Nanobody design against a Nocardioides nucleotidyl transferase domain

The target was a polymerase nucleotidyl transferase domain-containing protein from Nocardioides.

Target sequence: MSKTAAPARKPLSGPTGRRVAACRAELLEVLRRHGVTNPEIFGSAARGDDREGSDVDLLVDFPPGTSIIDIIGIQHELEDLLGVPVDLVPRSGLKERVRSRAAKDLLPL

Starting nanobody, numbered sequentially rather than by an antibody scheme: QVQLVETGGGLVQPGGSLRLSCTASGFTFSSSIMTWYRQAPGKQRELVAVIGPDPSNTNYTDSVRGRFTISRDNTKNMVYLQMNSLKPEDTAVYYCNVVNNLSWGQGTQVTVSS

All structures and outcomes here were computed, and none was measured in the laboratory.

Round 1. We began with Val99His in the binder's CDR3, which ranked lower than the starting design. Valine had rested against Ile72, on a target helix, whereas the histidine variant could not be placed reliably. A larger, polar ring was probably a poor partner for that aliphatic side chain.

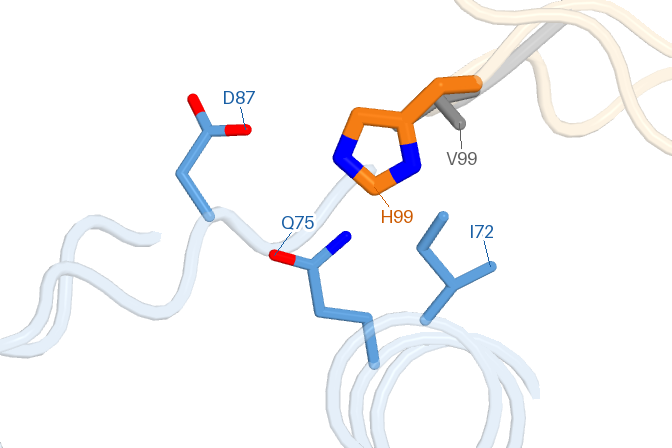
Val99His laid onto the earlier design's pose near target Ile72, Gln75 and Asp87, with the old side chain gray, the new one orange and target residues blue. The close-ups each come from a single predicted structure, whose polar contacts are dashed; only those that persist from model to model count as bonds in the text.

Round 2. Asn59Trp, in CDR2, came out behind in the prediction. The asparagine had lain against the target's helical Ile69, and with tryptophan no dependable arrangement emerged. An indole can cover an isoleucine well, but here there may have been too little room for it.

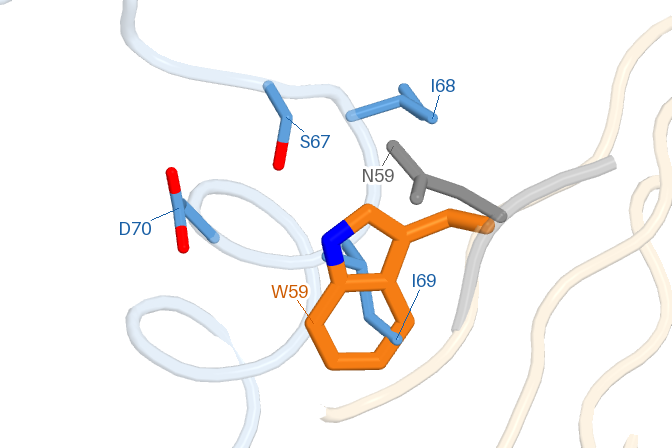
Asn59Trp laid onto the earlier design's pose, beside target Ser67, Ile68, Ile69 and Asp70.

Round 3. Val99Thr underperformed in silico. Valine's contact with target Ile72 gave way to an uncertain binding mode. Threonine has nearly the same shape, with a hydroxyl in place of one methyl, so the result suggested that polarity was unwelcome at this spot.

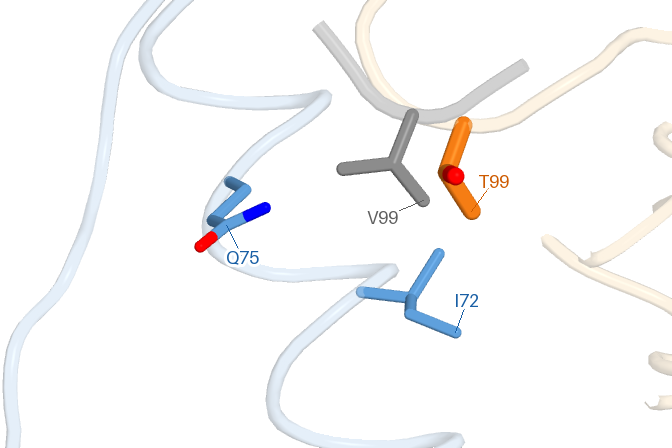
Val99Thr with target Ile72 and Gln75.

Round 4. Asn100Met, in CDR3, was predicted to diminish binding. Asparagine had leaned on Pro85 in a target loop and formed a hydrogen bond to Asp87 on the adjoining strand. The methionine variant had no trustworthy placement, perhaps because a thioether cannot replace the amide as a hydrogen bond donor.

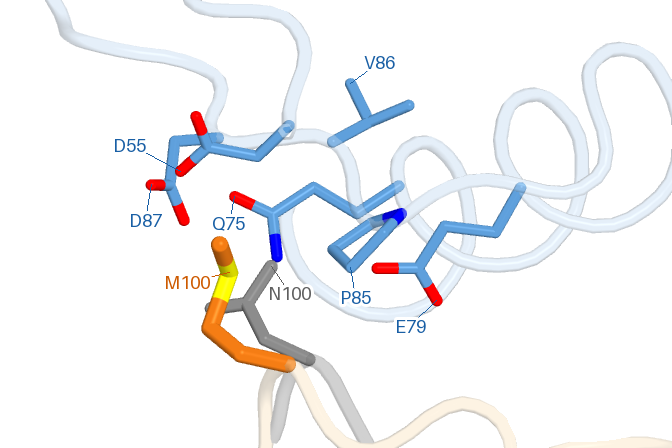
Asn100Met laid onto the earlier design's pose, among target Asp55, Gln75, Glu79, Pro85, Val86 and Asp87.

Round 5. Asn100Arg ranked about level with the starting design, which remained the incumbent. Arginine kept the contact with target Pro85 and exchanged the hydrogen bond to Asp87 for a salt bridge with target Asp55. One polar interaction with an acidic residue seemed to compensate for the other.

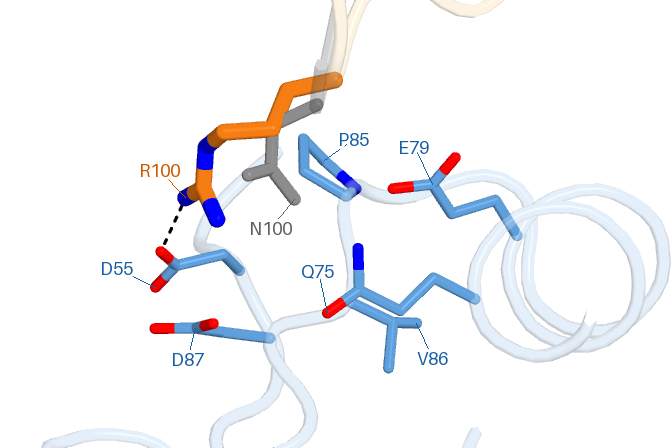
Asn100Arg with target Asp55, Gln75, Glu79, Pro85, Val86 and Asp87.

Round 6. Asn59Ser came out ahead in the prediction and became the incumbent. Where asparagine had sat against target Ile69, serine only grazed Ile68 and Ile69, so added contact at this position did not explain the gain. A smaller side chain may have let CDR2 settle more comfortably beside the helix, which would also fit the tryptophan result.

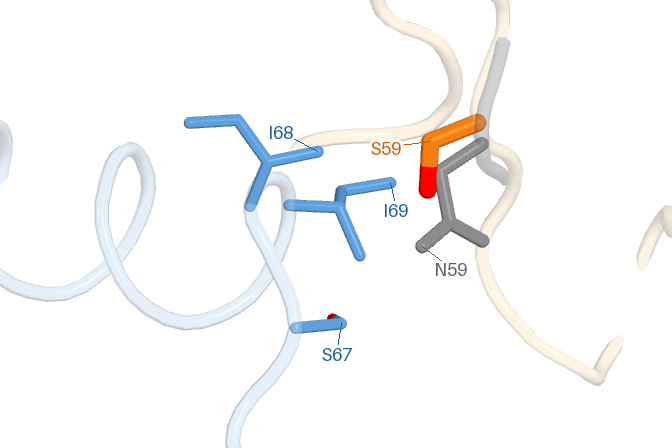
Asn59Ser beside target Ser67, Ile68 and Ile69.

Round 7. With Ser59 carried forward, Leu102Val in CDR3 ranked far lower than the incumbent. Leucine had nestled against the target's Glu79, Gly83, Val84 and Pro85, where a helix gives way to a loop. The valine variant could not be positioned with confidence. Although still hydrophobic, valine is shorter and branches nearer the backbone, and it probably could not fill the same space.

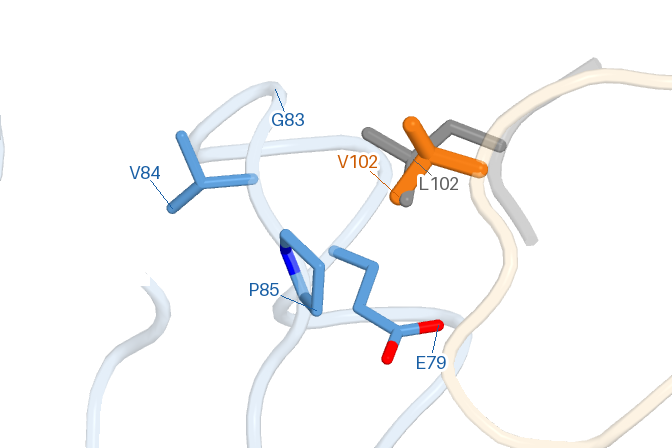
Leu102Val with target Glu79, Gly83, Val84 and Pro85.

Round 8. Val99His, now made on the Ser59 design, fell far behind in the prediction. Valine had still been in contact with target Ile72, and histidine again left the complex poorly defined. The change in CDR2 had evidently not made this CDR3 position receptive to a polar ring.

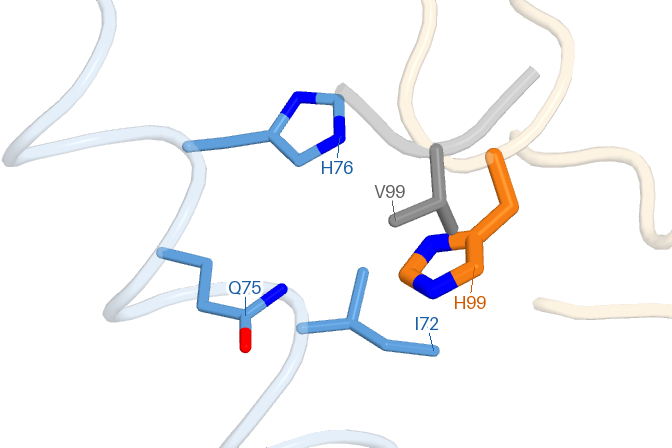
Val99His with target Ile72, Gln75 and His76.

Round 9. Asn100Gly was predicted to diminish binding sharply. In the incumbent's model, Asn100 still touched target Pro85, but its hydrogen bonds now went to Glu79 and the backbone of Val86. Glycine yielded no reliable complex. Removing the side chain presumably forfeited these interactions and may also have loosened CDR3.

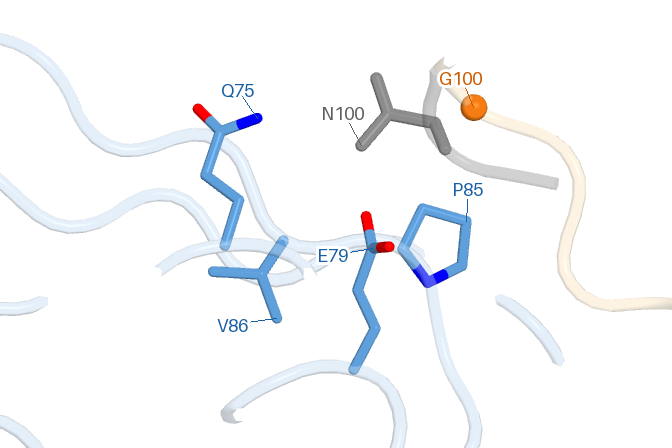
Asn100Gly with target Gln75, Glu79, Pro85 and Val86.

Round 10. Asn100Trp underperformed by a wide margin in silico. Asparagine's contacts with target Glu79, Pro85 and Val86 were succeeded by an unsettled binding mode. Size alone was an unlikely cause, since the long arginine had been tolerated in the starting design. More plausibly, a rigid indole could not present a polar group where it was needed.

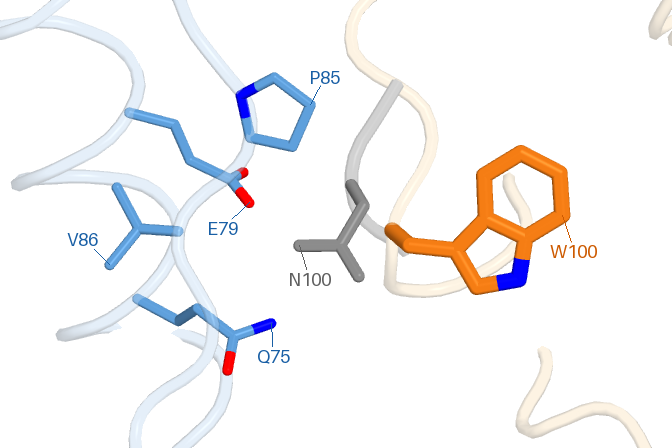
Asn100Trp with target Gln75, Glu79, Pro85 and Val86.

Round 11. Ser59Thr, in CDR2, ranked much lower. Serine had only brushed target Ile68 and Ile69, and the threonine variant found no convincing placement. Those light contacts did not account for so large a drop. With serine ahead of asparagine, and tryptophan and threonine each behind the residue it replaced, the position seemed to prefer something small and unbranched.

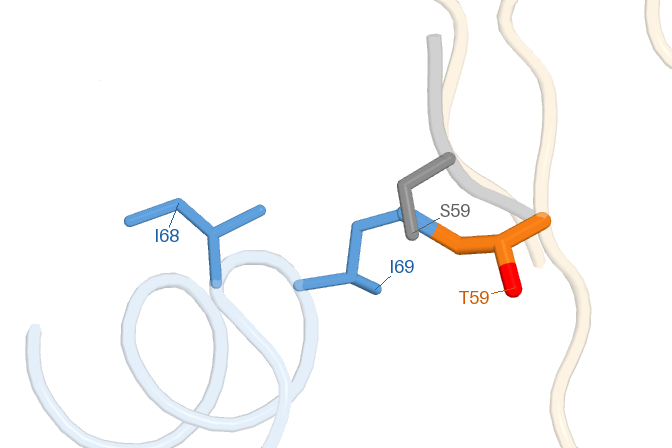
Ser59Thr beside target Ile68 and Ile69.

Round 12. For Val99Ile, the prediction put the variant well behind the incumbent. Isoleucine preserved the hydrophobic character of the valine that met target Ile72, yet the complex could not be modelled dependably. Together with histidine and threonine, this suggested a snug site that accepted neither extra volume nor polarity.

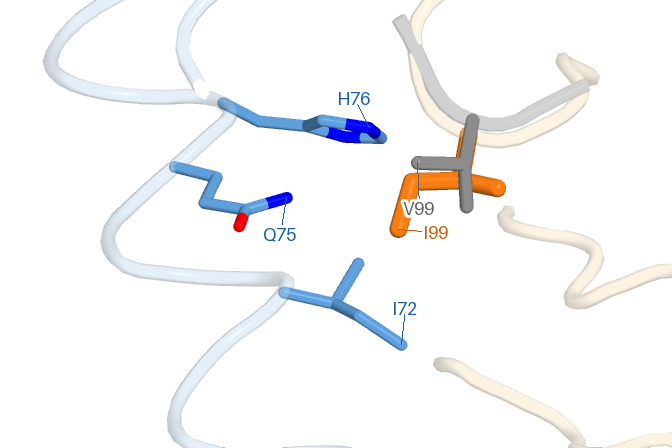
Val99Ile with target Ile72, Gln75 and His76.

Round 13. Gly52Met, in CDR2, was predicted to boost binding greatly and joined Ser59 in the new incumbent. Glycine had made no consistent contact with the target. Methionine reached Ile68, though only lightly, and the binder's Ser59 now sat firmly against target Ile69. The gain was larger than the methionine's own contact would suggest, so the flexible, nonpolar side chain may have helped mainly by steadying CDR2 against the helix.

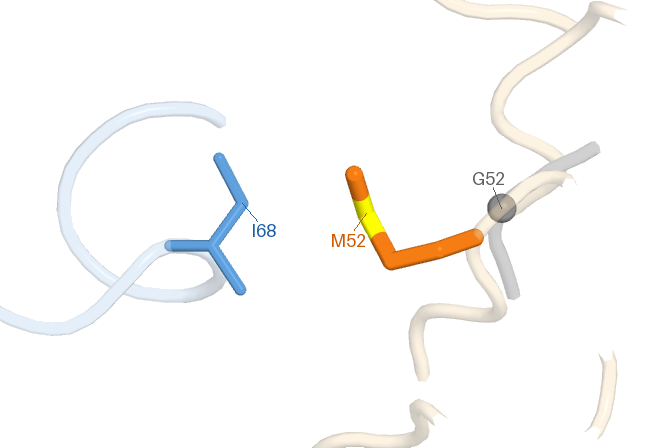
Gly52Met beside target Ile68.

Round 14. On the Met52/Ser59 design, Asn100Ile ranked far lower. Asparagine had retained its hydrogen bonds to target Glu79 and the Val86 backbone, along with its contact with Pro85, while the isoleucine complex was too uncertain to interpret. A hydrocarbon side chain cannot make such bonds. Of the replacements at this position, only the flexible, strongly polar arginine had held its ground.

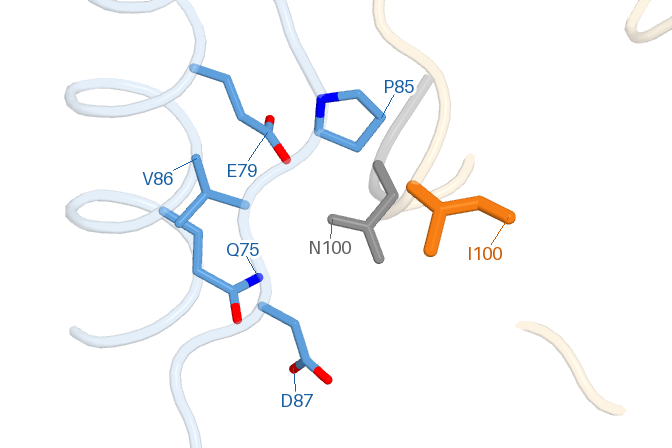
Asn100Ile with target Gln75, Glu79, Pro85, Val86 and Asp87.

Round 15. Leu102Phe came out far behind in the prediction. Leucine had fitted against target Glu79 and the loop from Gly83 to Pro85, but phenylalanine gave no well-defined arrangement. Since the smaller valine had also fared poorly, this corner of the target appeared to select for shape as well as hydrophobicity.

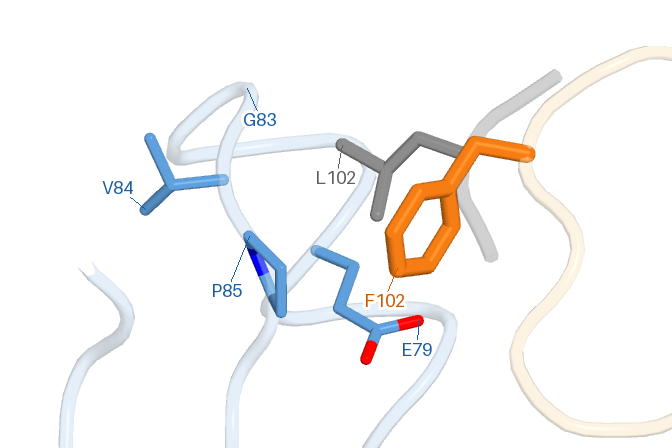
Leu102Phe with target Glu79, Gly83, Val84 and Pro85.

Round 16. Leu102Ser strongly underperformed the incumbent in silico. In place of leucine's fit against target Glu79, Gly83, Val84 and Pro85, there was no placement that could be trusted. Serine is short and polar, and probably left uncovered the surface that leucine had buried.

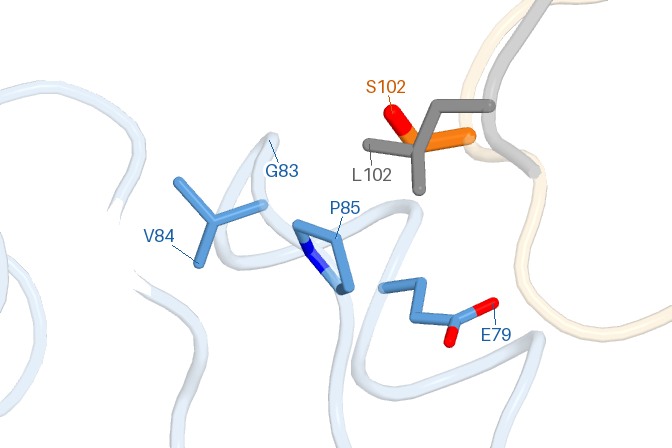
Leu102Ser with target Glu79, Gly83, Val84 and Pro85.

Round 17. With Leu102Thr, predicted binding was greatly diminished. This variant could be placed, and threonine kept leucine's contacts with target Glu79, Val84 and Pro85 while losing Gly83. The binder's Asn100 also lost its contact with Pro85. A new salt bridge between the binder's framework Arg45 and target Asp80 did not make up the difference, suggesting that a close fit along the loop mattered more than an added charge pair.

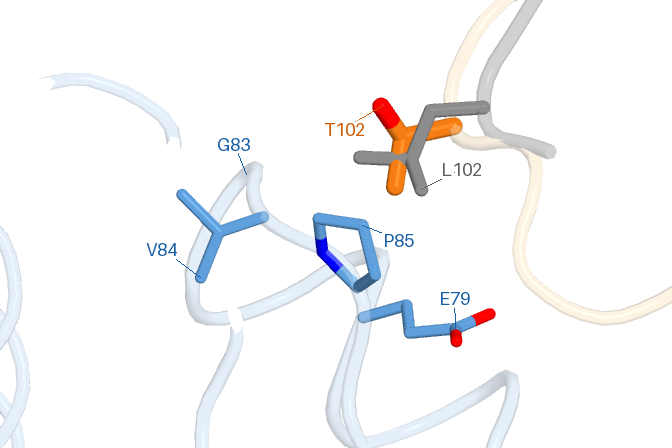
Leu102Thr with target Glu79, Gly83, Val84 and Pro85.

Round 18. Val50Ile, in CDR2, ranked much lower than the incumbent. Isoleucine met target Ile69 and Ile72 just as valine had, but the binder's Ser59 lost its hold on Ile69. The extra carbon may have nudged the neighboring part of CDR2 away from the helix, undoing a contact that had arrived with Met52.

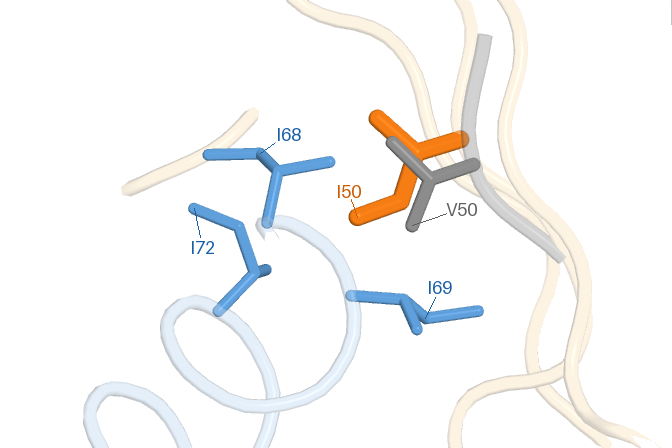
Val50Ile with target Ile68, Ile69 and Ile72.

Round 19. Ile33Phe, in CDR1, came out roughly even in the prediction, and the incumbent stayed. Isoleucine had only skimmed target Ile72. Phenylalanine instead lay against target Ile68, and the binder's Met52 also made fuller contact with that residue. Covering more of this hydrophobic surface brought no clear benefit, for reasons the contacts did not reveal.

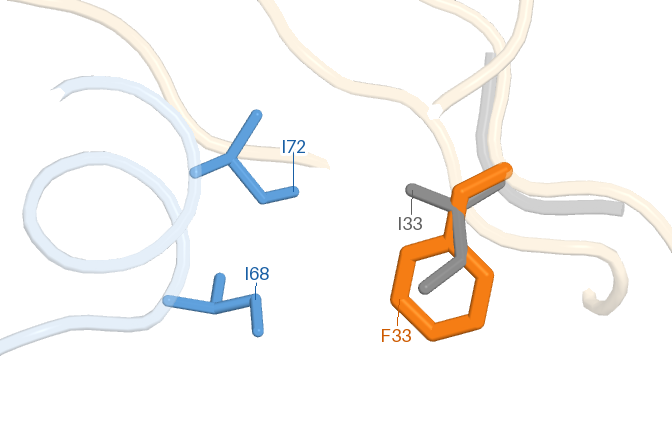
Ile33Phe with target Ile68 and Ile72.

The best design overall was Gly52Met/Asn59Ser, which ranked far higher than the starting nanobody and had a moderately confident predicted interface.

Final sequence: QVQLVETGGGLVQPGGSLRLSCTASGFTFSSSIMTWYRQAPGKQRELVAVIMPDPSNTSYTDSVRGRFTISRDNTKNMVYLQMNSLKPEDTAVYYCNVVNNLSWGQGTQVTVSS

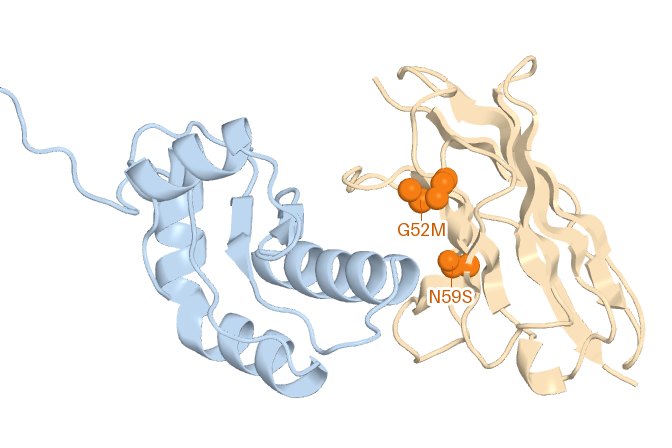
The whole final complex, with the target pale blue, the binder pale orange and the side chains changed by Gly52Met/Asn59Ser as orange spheres.

Taken together, the predictions favored closely fitted nonpolar side chains against the target's helical face. The binder's Leu47 and Val50 covered target Ile69 and Ile72, and Val99 also met Ile72. Valine was preferred at both 50 and 99, where even isoleucine was costly. The binder's framework Tyr37 and Trp104 lay against target His76, although these and Leu47 were never varied. In CDR2, the favored combination was a small serine at 59, beside target Ile69, and a methionine at 52, near target Ile68.

Toward the target's loop and strand, the predictions favored leucine at binder position 102, fitted against Glu79, Gly83, Val84 and Pro85. At binder position 100 they favored a polar side chain able to donate hydrogen bonds: asparagine reached Glu79 and the Val86 backbone in the final design, and arginine was comparable in the starting one. The changes to avoid, on this computed evidence, were added bulk at 50, 59 or 99, polarity at 99, glycine or hydrophobic residues at 100, and smaller, polar or aromatic substitutes for Leu102.